# Editing a minibinder against a YqcC family protein

The target is a YqcC family protein from Paraglaciecola.

Target sequence: MPCRYKEVEVLLKKLEKQMTLALLWSDAPPSDVDLNSQAPFACDKIPFEHWLQFIFIPKMTMVVNSRNSLPQNLLLMPMAEQSFLGRSHLSKVLLVIAEIDRWFECFSRESRV

Starting binder, 73 residues: MSEFEKLRKLARKKAKEIVKEGKKEEGEFTVELNGKEYKFRYAPPERFPGKMIVYPEDPDSNGNFYVIIVPLQ

Folding the sequences together gives this model.
Amino acid sequence: MPCRYKEVEVLLKKLEKQMTLALLWSDAPPSDVDLNSQAPFACDKIPFEHWLQFIFIPKMTMVVNSRNSLPQNLLLMPMAEQSFLGRSHLSKVLLVIAEIDRWFECFSRESRV
Amino acid sequence: MSEFEKLRKLARKKAKEIVKEGKKEEGEFTVELNGKEYKFRYAPPERFPGKMIVYPEDPDSNGNFYVIIVPLQ
């Protein structure tokens, strides 16, 4: 398995762990209508943490498991900062999101060369 | 600078122009980079007062996981 897919898998596991420790990990999935939102990050329908748990992580896990092309246009921090504003207990979740953003920035630069 | 970074800078610049023109409602625009056109939508979402969110036409699909956020002031 290429090193890049393993590195993404590690980042996804870190994100789940920090979300769980911060009590963001939910047992109750959103409705199918909310999951099909056309707004970015489903921001008109669900909280960003639910988008991470029920849309982002499953999609990226499928990409990793299938060895499909990784996304080239990824930057989560702007939405994360706005969504988590005033919730200082989420700082470790933000640190992992920053790690993910940095990883994909490097990946995007390498893939274009 | 990556093509993604260049694209985000172009979209941010256009969005700032739109805000300076006093447009505070939803809309759309295109930018051109390397001979290709990219369509963006923008809106002032209820969840983020005082902000304009700019996003690619097909967010959360085909490898587009980002937004551009600019202040309305």
């Amino acid at each position: 398995m290429p090193c890049r897919y393993k590195e993404v898998e590690v980042l996804l596991k870190k994100l789940e762990k920090q979300m769980t420790l911060a009590l963001l990990w939910s047992d109750a999935p959103p409705s199918d209508v909310d999951l099909n939102s056309q707004a970015p990050f489903a921001c008109d329908k669900i909280p960003f943490e639910h988008w991470l748990q029920f849309i982002f992580i499953p999609k990226m896990t499928m990409v990793v498991n299938s060895r499909n092309s990784l996304p080239q246009n990824l930057l989560l921090m702007p939405m994360a900062e706005q969504s988590f504003l005033g919730r200082s207990h989420l700082s470790k979740v933000l640190l992992v999101i920053a790690e993910i953003d940095r990883w994909f920035e490097c990946f995007s630069r390498e893939s274009r060369v | 600078m990556s093509e993604f970074e260049k694209l985000r800078k172009l979209a941010r610049k256009k969005a700032k122009e739109i805000v300076k023109e006093g447009k505070k409602e939803e809309g759309e625009f295109t930018v051109e980079l390397n001979g290709k056109e990219y369509k963006f939508r923008y809106a002032p979402p209820e969840r983020f007062p005082g902000k304009m969110i700019v996003y690619p036409e097909d967010p959360d699909s085909n490898g587009n996981f980002y937004v551009i956020i600019v202040p309305l002031q």

The target site spans two loops, S37 to P47 and P71 to L75, and helical residues including W51, F56, M79 and Q82. All structures and binding effects here are computed rather than measured, and may be mistaken.

## 1. I53M and Y66E

The call for I53M with Y66E is that predicted binding is sharply down. Beforehand, binder strand residue I53 only grazes target P40, while loop residue Y66 rests on target N73 and L75. The mutant has no reliable placement. A charge beside leucine may be costly, but neither edit is tested alone.

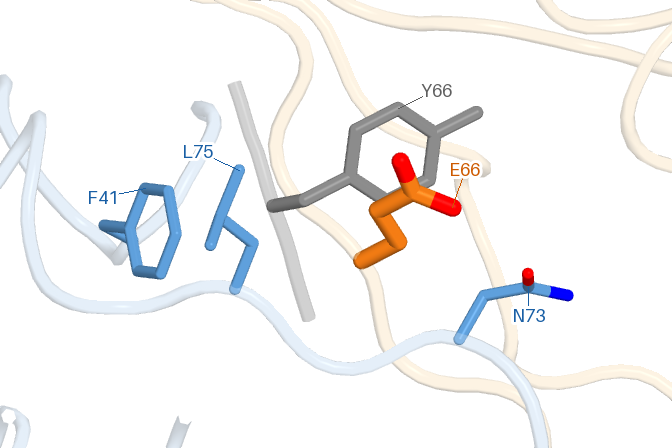
Y66E near target F41, N73 and L75, with the old side chain gray, the new one orange and target residues blue. Dashes in these pictures mark polar contacts in a single prediction; the description keeps to bonds found in a majority of the models.

## 2. R47K and Y66F

R47K with Y66F seems not to matter for predicted binding. In the binder's loop, lysine keeps arginine's hydrogen bond to the target C43 backbone and adds one to that of I46. F66 still meets target N73 and L75, suggesting that the tyrosine hydroxyl is dispensable. Neither edit is kept.

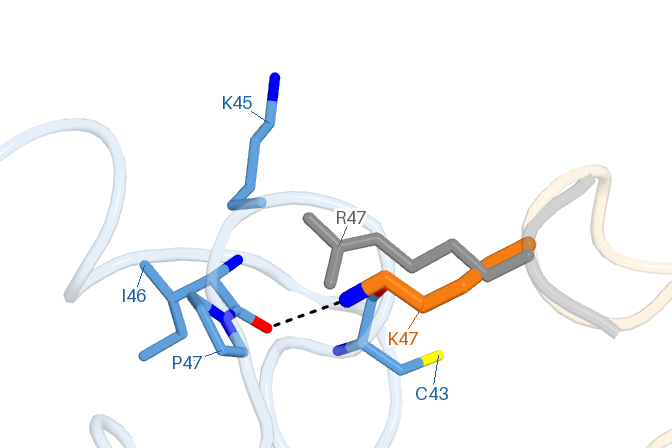
R47K beside target C43, K45, I46 and P47.

## 3. F48N

The F48N mutant is predicted to bind worse and is dropped. Binder loop residue F48 lies against target M79 and Q82, whereas asparagine only brushes target C43. Binder R47 also loses its hydrogen bond. A short polar side chain probably cannot replace the ring's nonpolar contact with methionine.

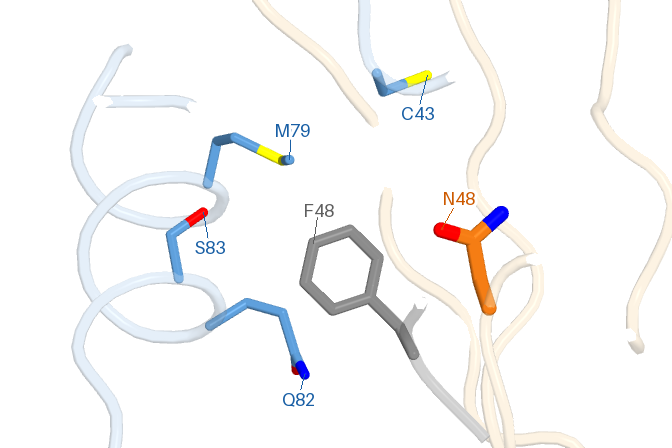
F48N with target C43, M79, Q82 and S83.

## 4. F4Y and E5N

F4Y with E5N, in the binder's first helix, is a predicted regression from the best design so far. F4 contacts target N73, L74 and L75; tyrosine leaves both leucines and sits against target Q72 and N73. N5 replaces a like-charge approach to target E105 with a hydrogen bond, but binder N64 and F65 lose their hydrogen bonds to target N73. The losses along this target loop may outweigh the gains.

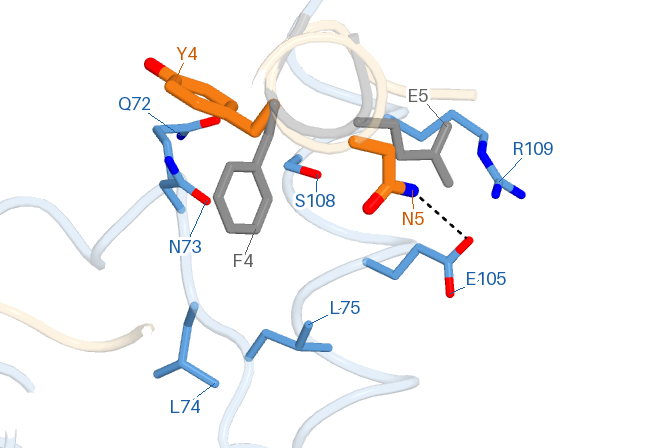
F4Y and E5N near target Q72 to L75 and E105.

## 5. G63N and V67A

For the loop edits G63N and V67A, predicted binding is up. N63 retains glycine's backbone hydrogen bond with target N73, and also touches target Q72 and bonds to its backbone. A67 gives up valine's contact with target P40 but keeps F41 and M79. The added polar contact, the reduced bulk or both could help. Both edits carry forward.

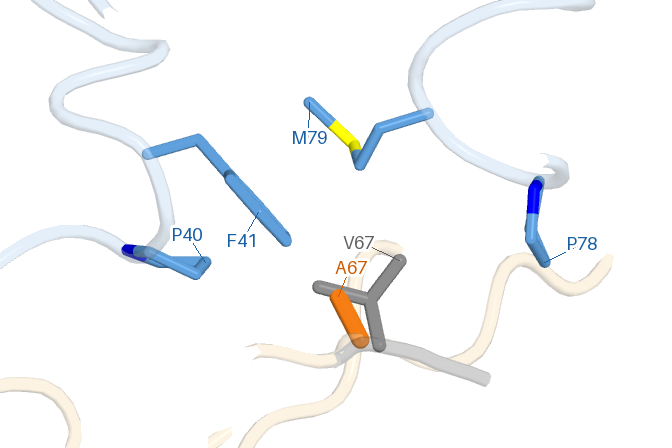
V67A among target P40, F41, P78 and M79.

## 6. E5D and Y66R

E5D with Y66R seems to hurt predicted binding badly, and the model cannot settle on a bound position. Aspartate retains the negative charge that sat near target E105, while arginine replaces the ring lying on target N73 and L75. As in mutant 1, charge at binder position 66 is a suspect.

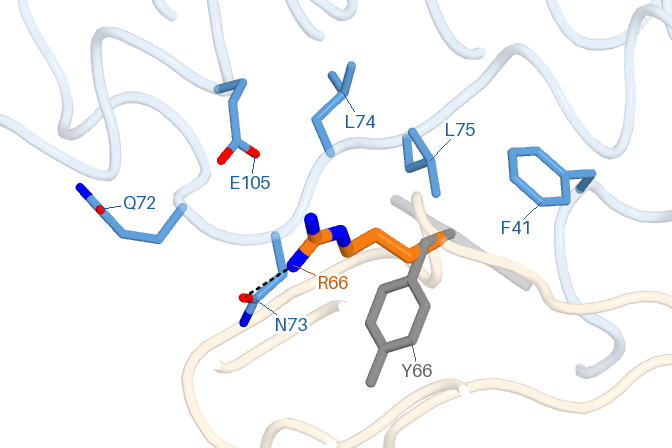
Y66R near target F41, N73, L74 and L75.

## 7. D60E and F65G

With D60E and F65G, the design is expected to bind worse. Binder loop position 60 has no stable contact in either this mutant or the best design so far. F65, however, nestles among target W51, F56, K59, P71 and L74. Glycine keeps only a backbone hydrogen bond with target L75, and neighbouring bonds to target Q72 and N73 disappear. Emptying this largely hydrophobic pocket is the likelier cause.

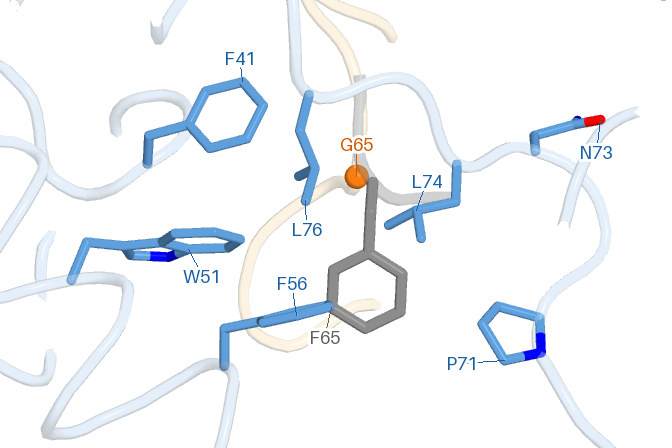
F65G among target W51, F56, P71 and L74.

## 8. R47H and I69L

R47H with I69L brings essentially no predicted change from the best design so far. Histidine preserves the hydrogen bond to the target C43 backbone and the contact with D44. Leucine, on the binder's fourth strand, loses target P78 but holds M79 and Q82. Neither edit is retained.

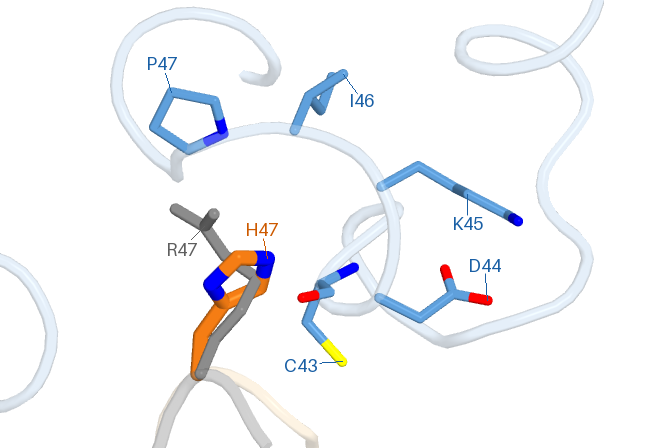
R47H along target C43 to P47.

## 9. F48L

The call for F48L is that predicted binding is flat. Leucine loses target S83 but still reaches M79 and Q82, so a sizeable nonpolar side chain appears sufficient without a ring. Binder R47 loses its bond to target C43 at no evident net cost. The edit is set aside.

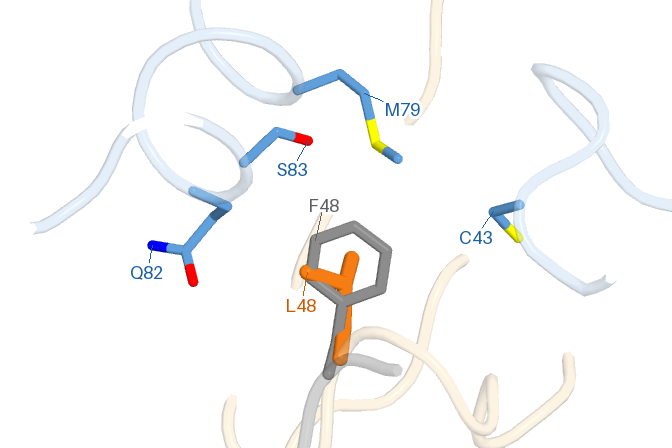
F48L with target C43, M79, Q82 and S83.

## 10. F4I and F48K

F4I with F48K appears to do large harm to modelled binding. I4 keeps target N73 and L74 but no longer reaches L75. K48 trades contact with target M79 and Q82 for a hydrogen bond to S83. Each edit gives up a hydrophobic partner, so either could contribute.

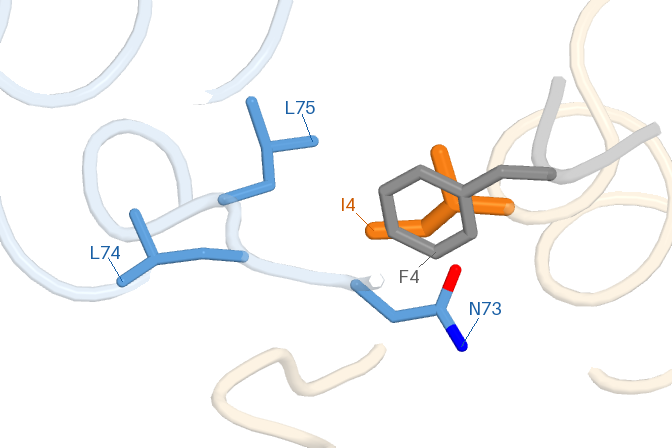
F4I beside target N73, L74 and L75.

## 11. F4N and Y66R

The mutant carrying F4N and Y66R is predicted to bind far worse. Both original rings lean on target N73 and L75, and without them no dependable complex emerges. Polar replacements plausibly suit this leucine surface poorly, though their separate effects are unknown.

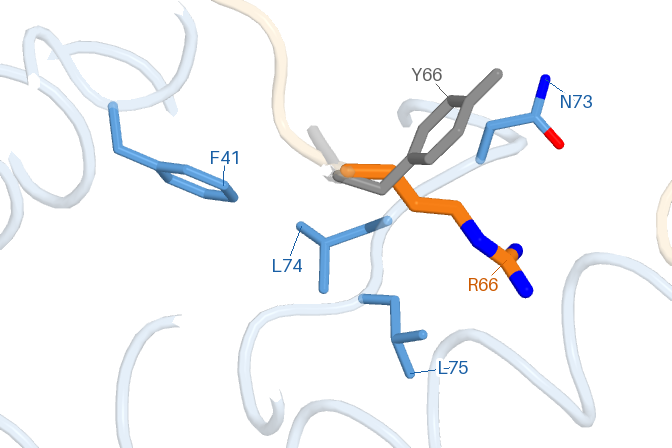
Y66R with target F41 and N73 to L75.

## 12. P45Y and F48L

P45Y with F48L is a predicted improvement on the best design so far. Binder loop residue P45 touches only target C43, while tyrosine spreads across target A39, P40, C43 and D44. L48 holds target M79 and Q82, exchanging S83 for C43. Since F48L alone is neutral, the tyrosine's broad surface probably supplies the gain. Both edits carry forward.

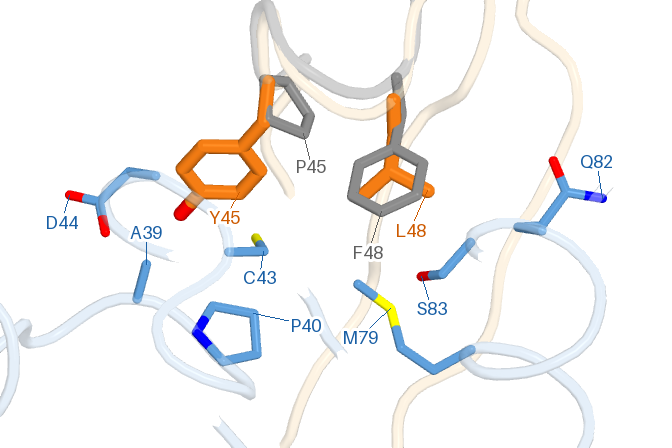
P45Y and F48L near target A39, P40, C43, D44, M79 and Q82.

## 13. P59F

For P59F, computed binding is up. In the best design so far, this loop proline has no lasting target contact. Phenylalanine reaches target P40, F41 and W51, whose nonpolar rings are natural partners for an aromatic side chain. Covering them likely explains the gain, and the edit is kept.

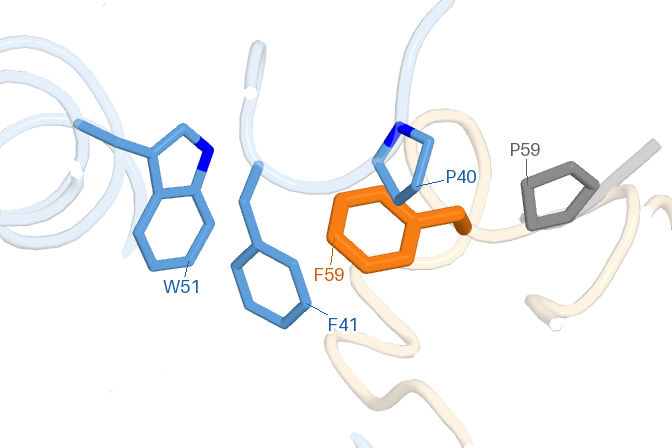
P59F beside target P40, F41 and W51.

## 14. Y55M

Y55M seems to make little difference to predicted binding. On the binder's third strand, methionine maintains tyrosine's contact with target P40 and adds A39. Nonpolar contact with the proline may be all that is needed here. Y55 stays.

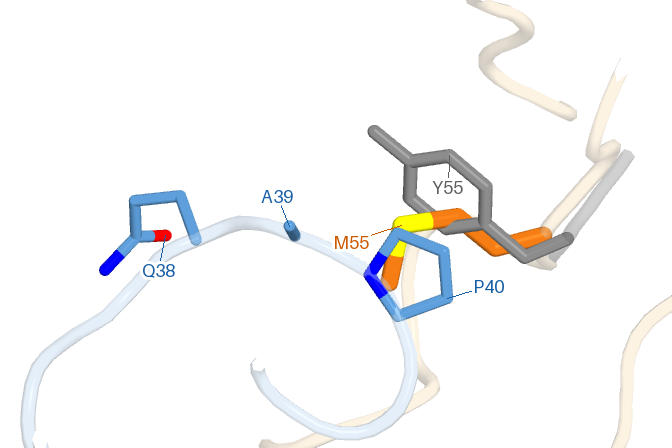
Y55M beside target Q38, A39 and P40.

## 15. R47H

The R47H mutant is predicted to bind worse. Arginine bonds to the target C43 backbone and touches D44 and I46; histidine instead bonds to the target K45 backbone and touches I46 and P47. The binder shifts, and its Y45 leaves target A39, P40 and C43. Mutant 8 tolerates this edit alongside I69L, so the cost may depend on later additions such as Y45.

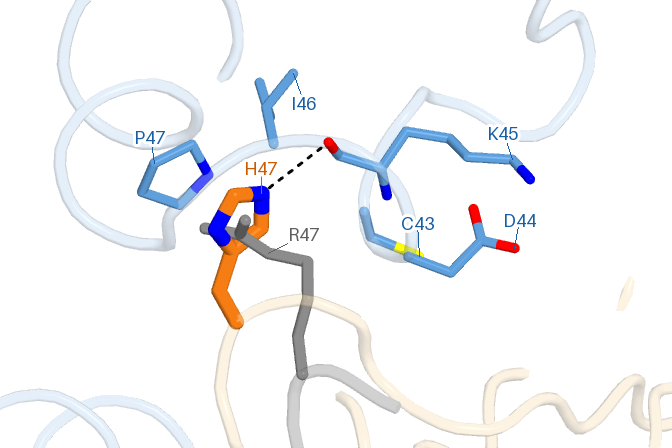
R47H with target C43, D44, K45, I46 and P47.

## 16. R47Y

R47Y is a predicted step back from the best design so far. Tyrosine rests on target I46 and P47 without arginine's hydrogen bond. The binder again moves, drawing Y45 off target A39 and P40 and breaking the salt bridge from binder E3 to target R112. Arginine may help maintain the orientation that suits Y45.

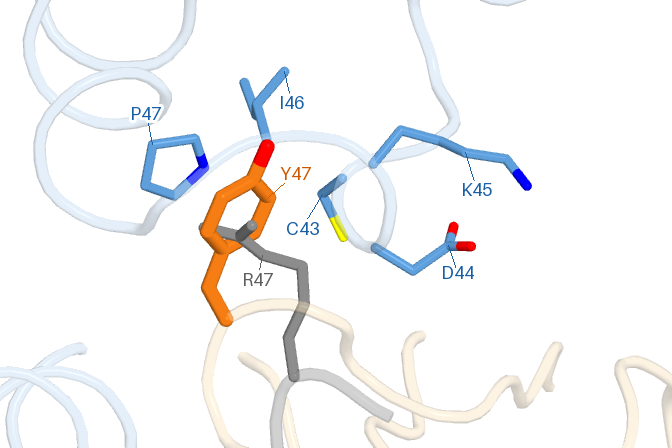
R47Y along target C43 to P47.

## 17. A67F

The call for A67F is that predicted binding is steeply down. Alanine only skims target F41, L75 and P78, whereas phenylalanine presses on target C43, F48, W51 and M79. The binder is displaced: Y45 loses target A39 and P40, and R47 loses its bond to target C43. Despite its new contacts, the ring is probably too bulky for the previous arrangement.

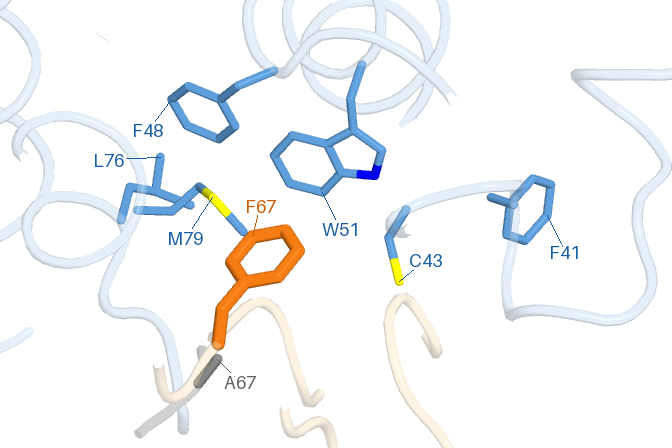
A67F among target F41, C43, F48, W51 and M79.

## The resulting design

The best design overall is mutant 13, which carries P45Y, F48L, P59F, G63N and V67A. It is predicted to bind far better than the start, with a confidently modelled interface.

Final sequence: MSEFEKLRKLARKKAKEIVKEGKKEEGEFTVELNGKEYKFRYAPYERLPGKMIVYPEDFDSNNNFYAIIVPLQ

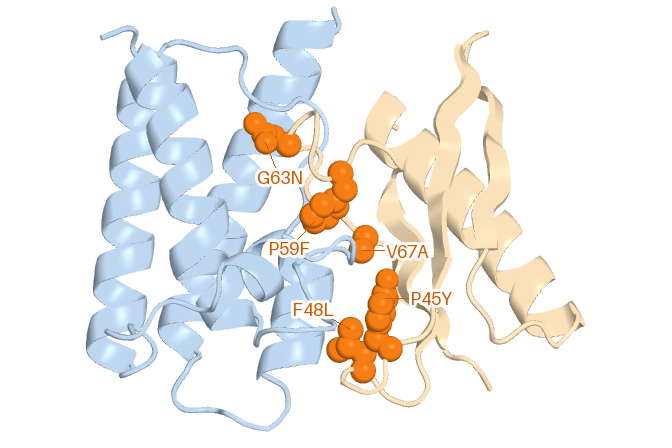
The whole final complex, with the target pale blue, the binder pale orange and side chains that differ from the start as orange spheres.

## What this target wants

The predictions favor aromatic side chains across both target loops. Binder Y45 and F59 cover the region around target P40, binder F65 fills the pocket by target W51, F56 and L74, and binder F4 and Y66 cover target N73 and L75. Phenylalanine also appears acceptable at 66.

Elsewhere on the binder, they favor leucine or phenylalanine at 48 against target M79 and, once Y45 is present, arginine at 47 to reach the target backbone. Asparagine at 63 and alanine at 67 are favored as a pair, while 55 and 69 tolerate the nonpolar swaps tried.

The predictions argue against a large ring at binder position 67, rings at 47 in the final setting, and polar residues at 48. On the evidence of paired edits only, they also discourage charge at 66, removing the F65 ring and replacing F4.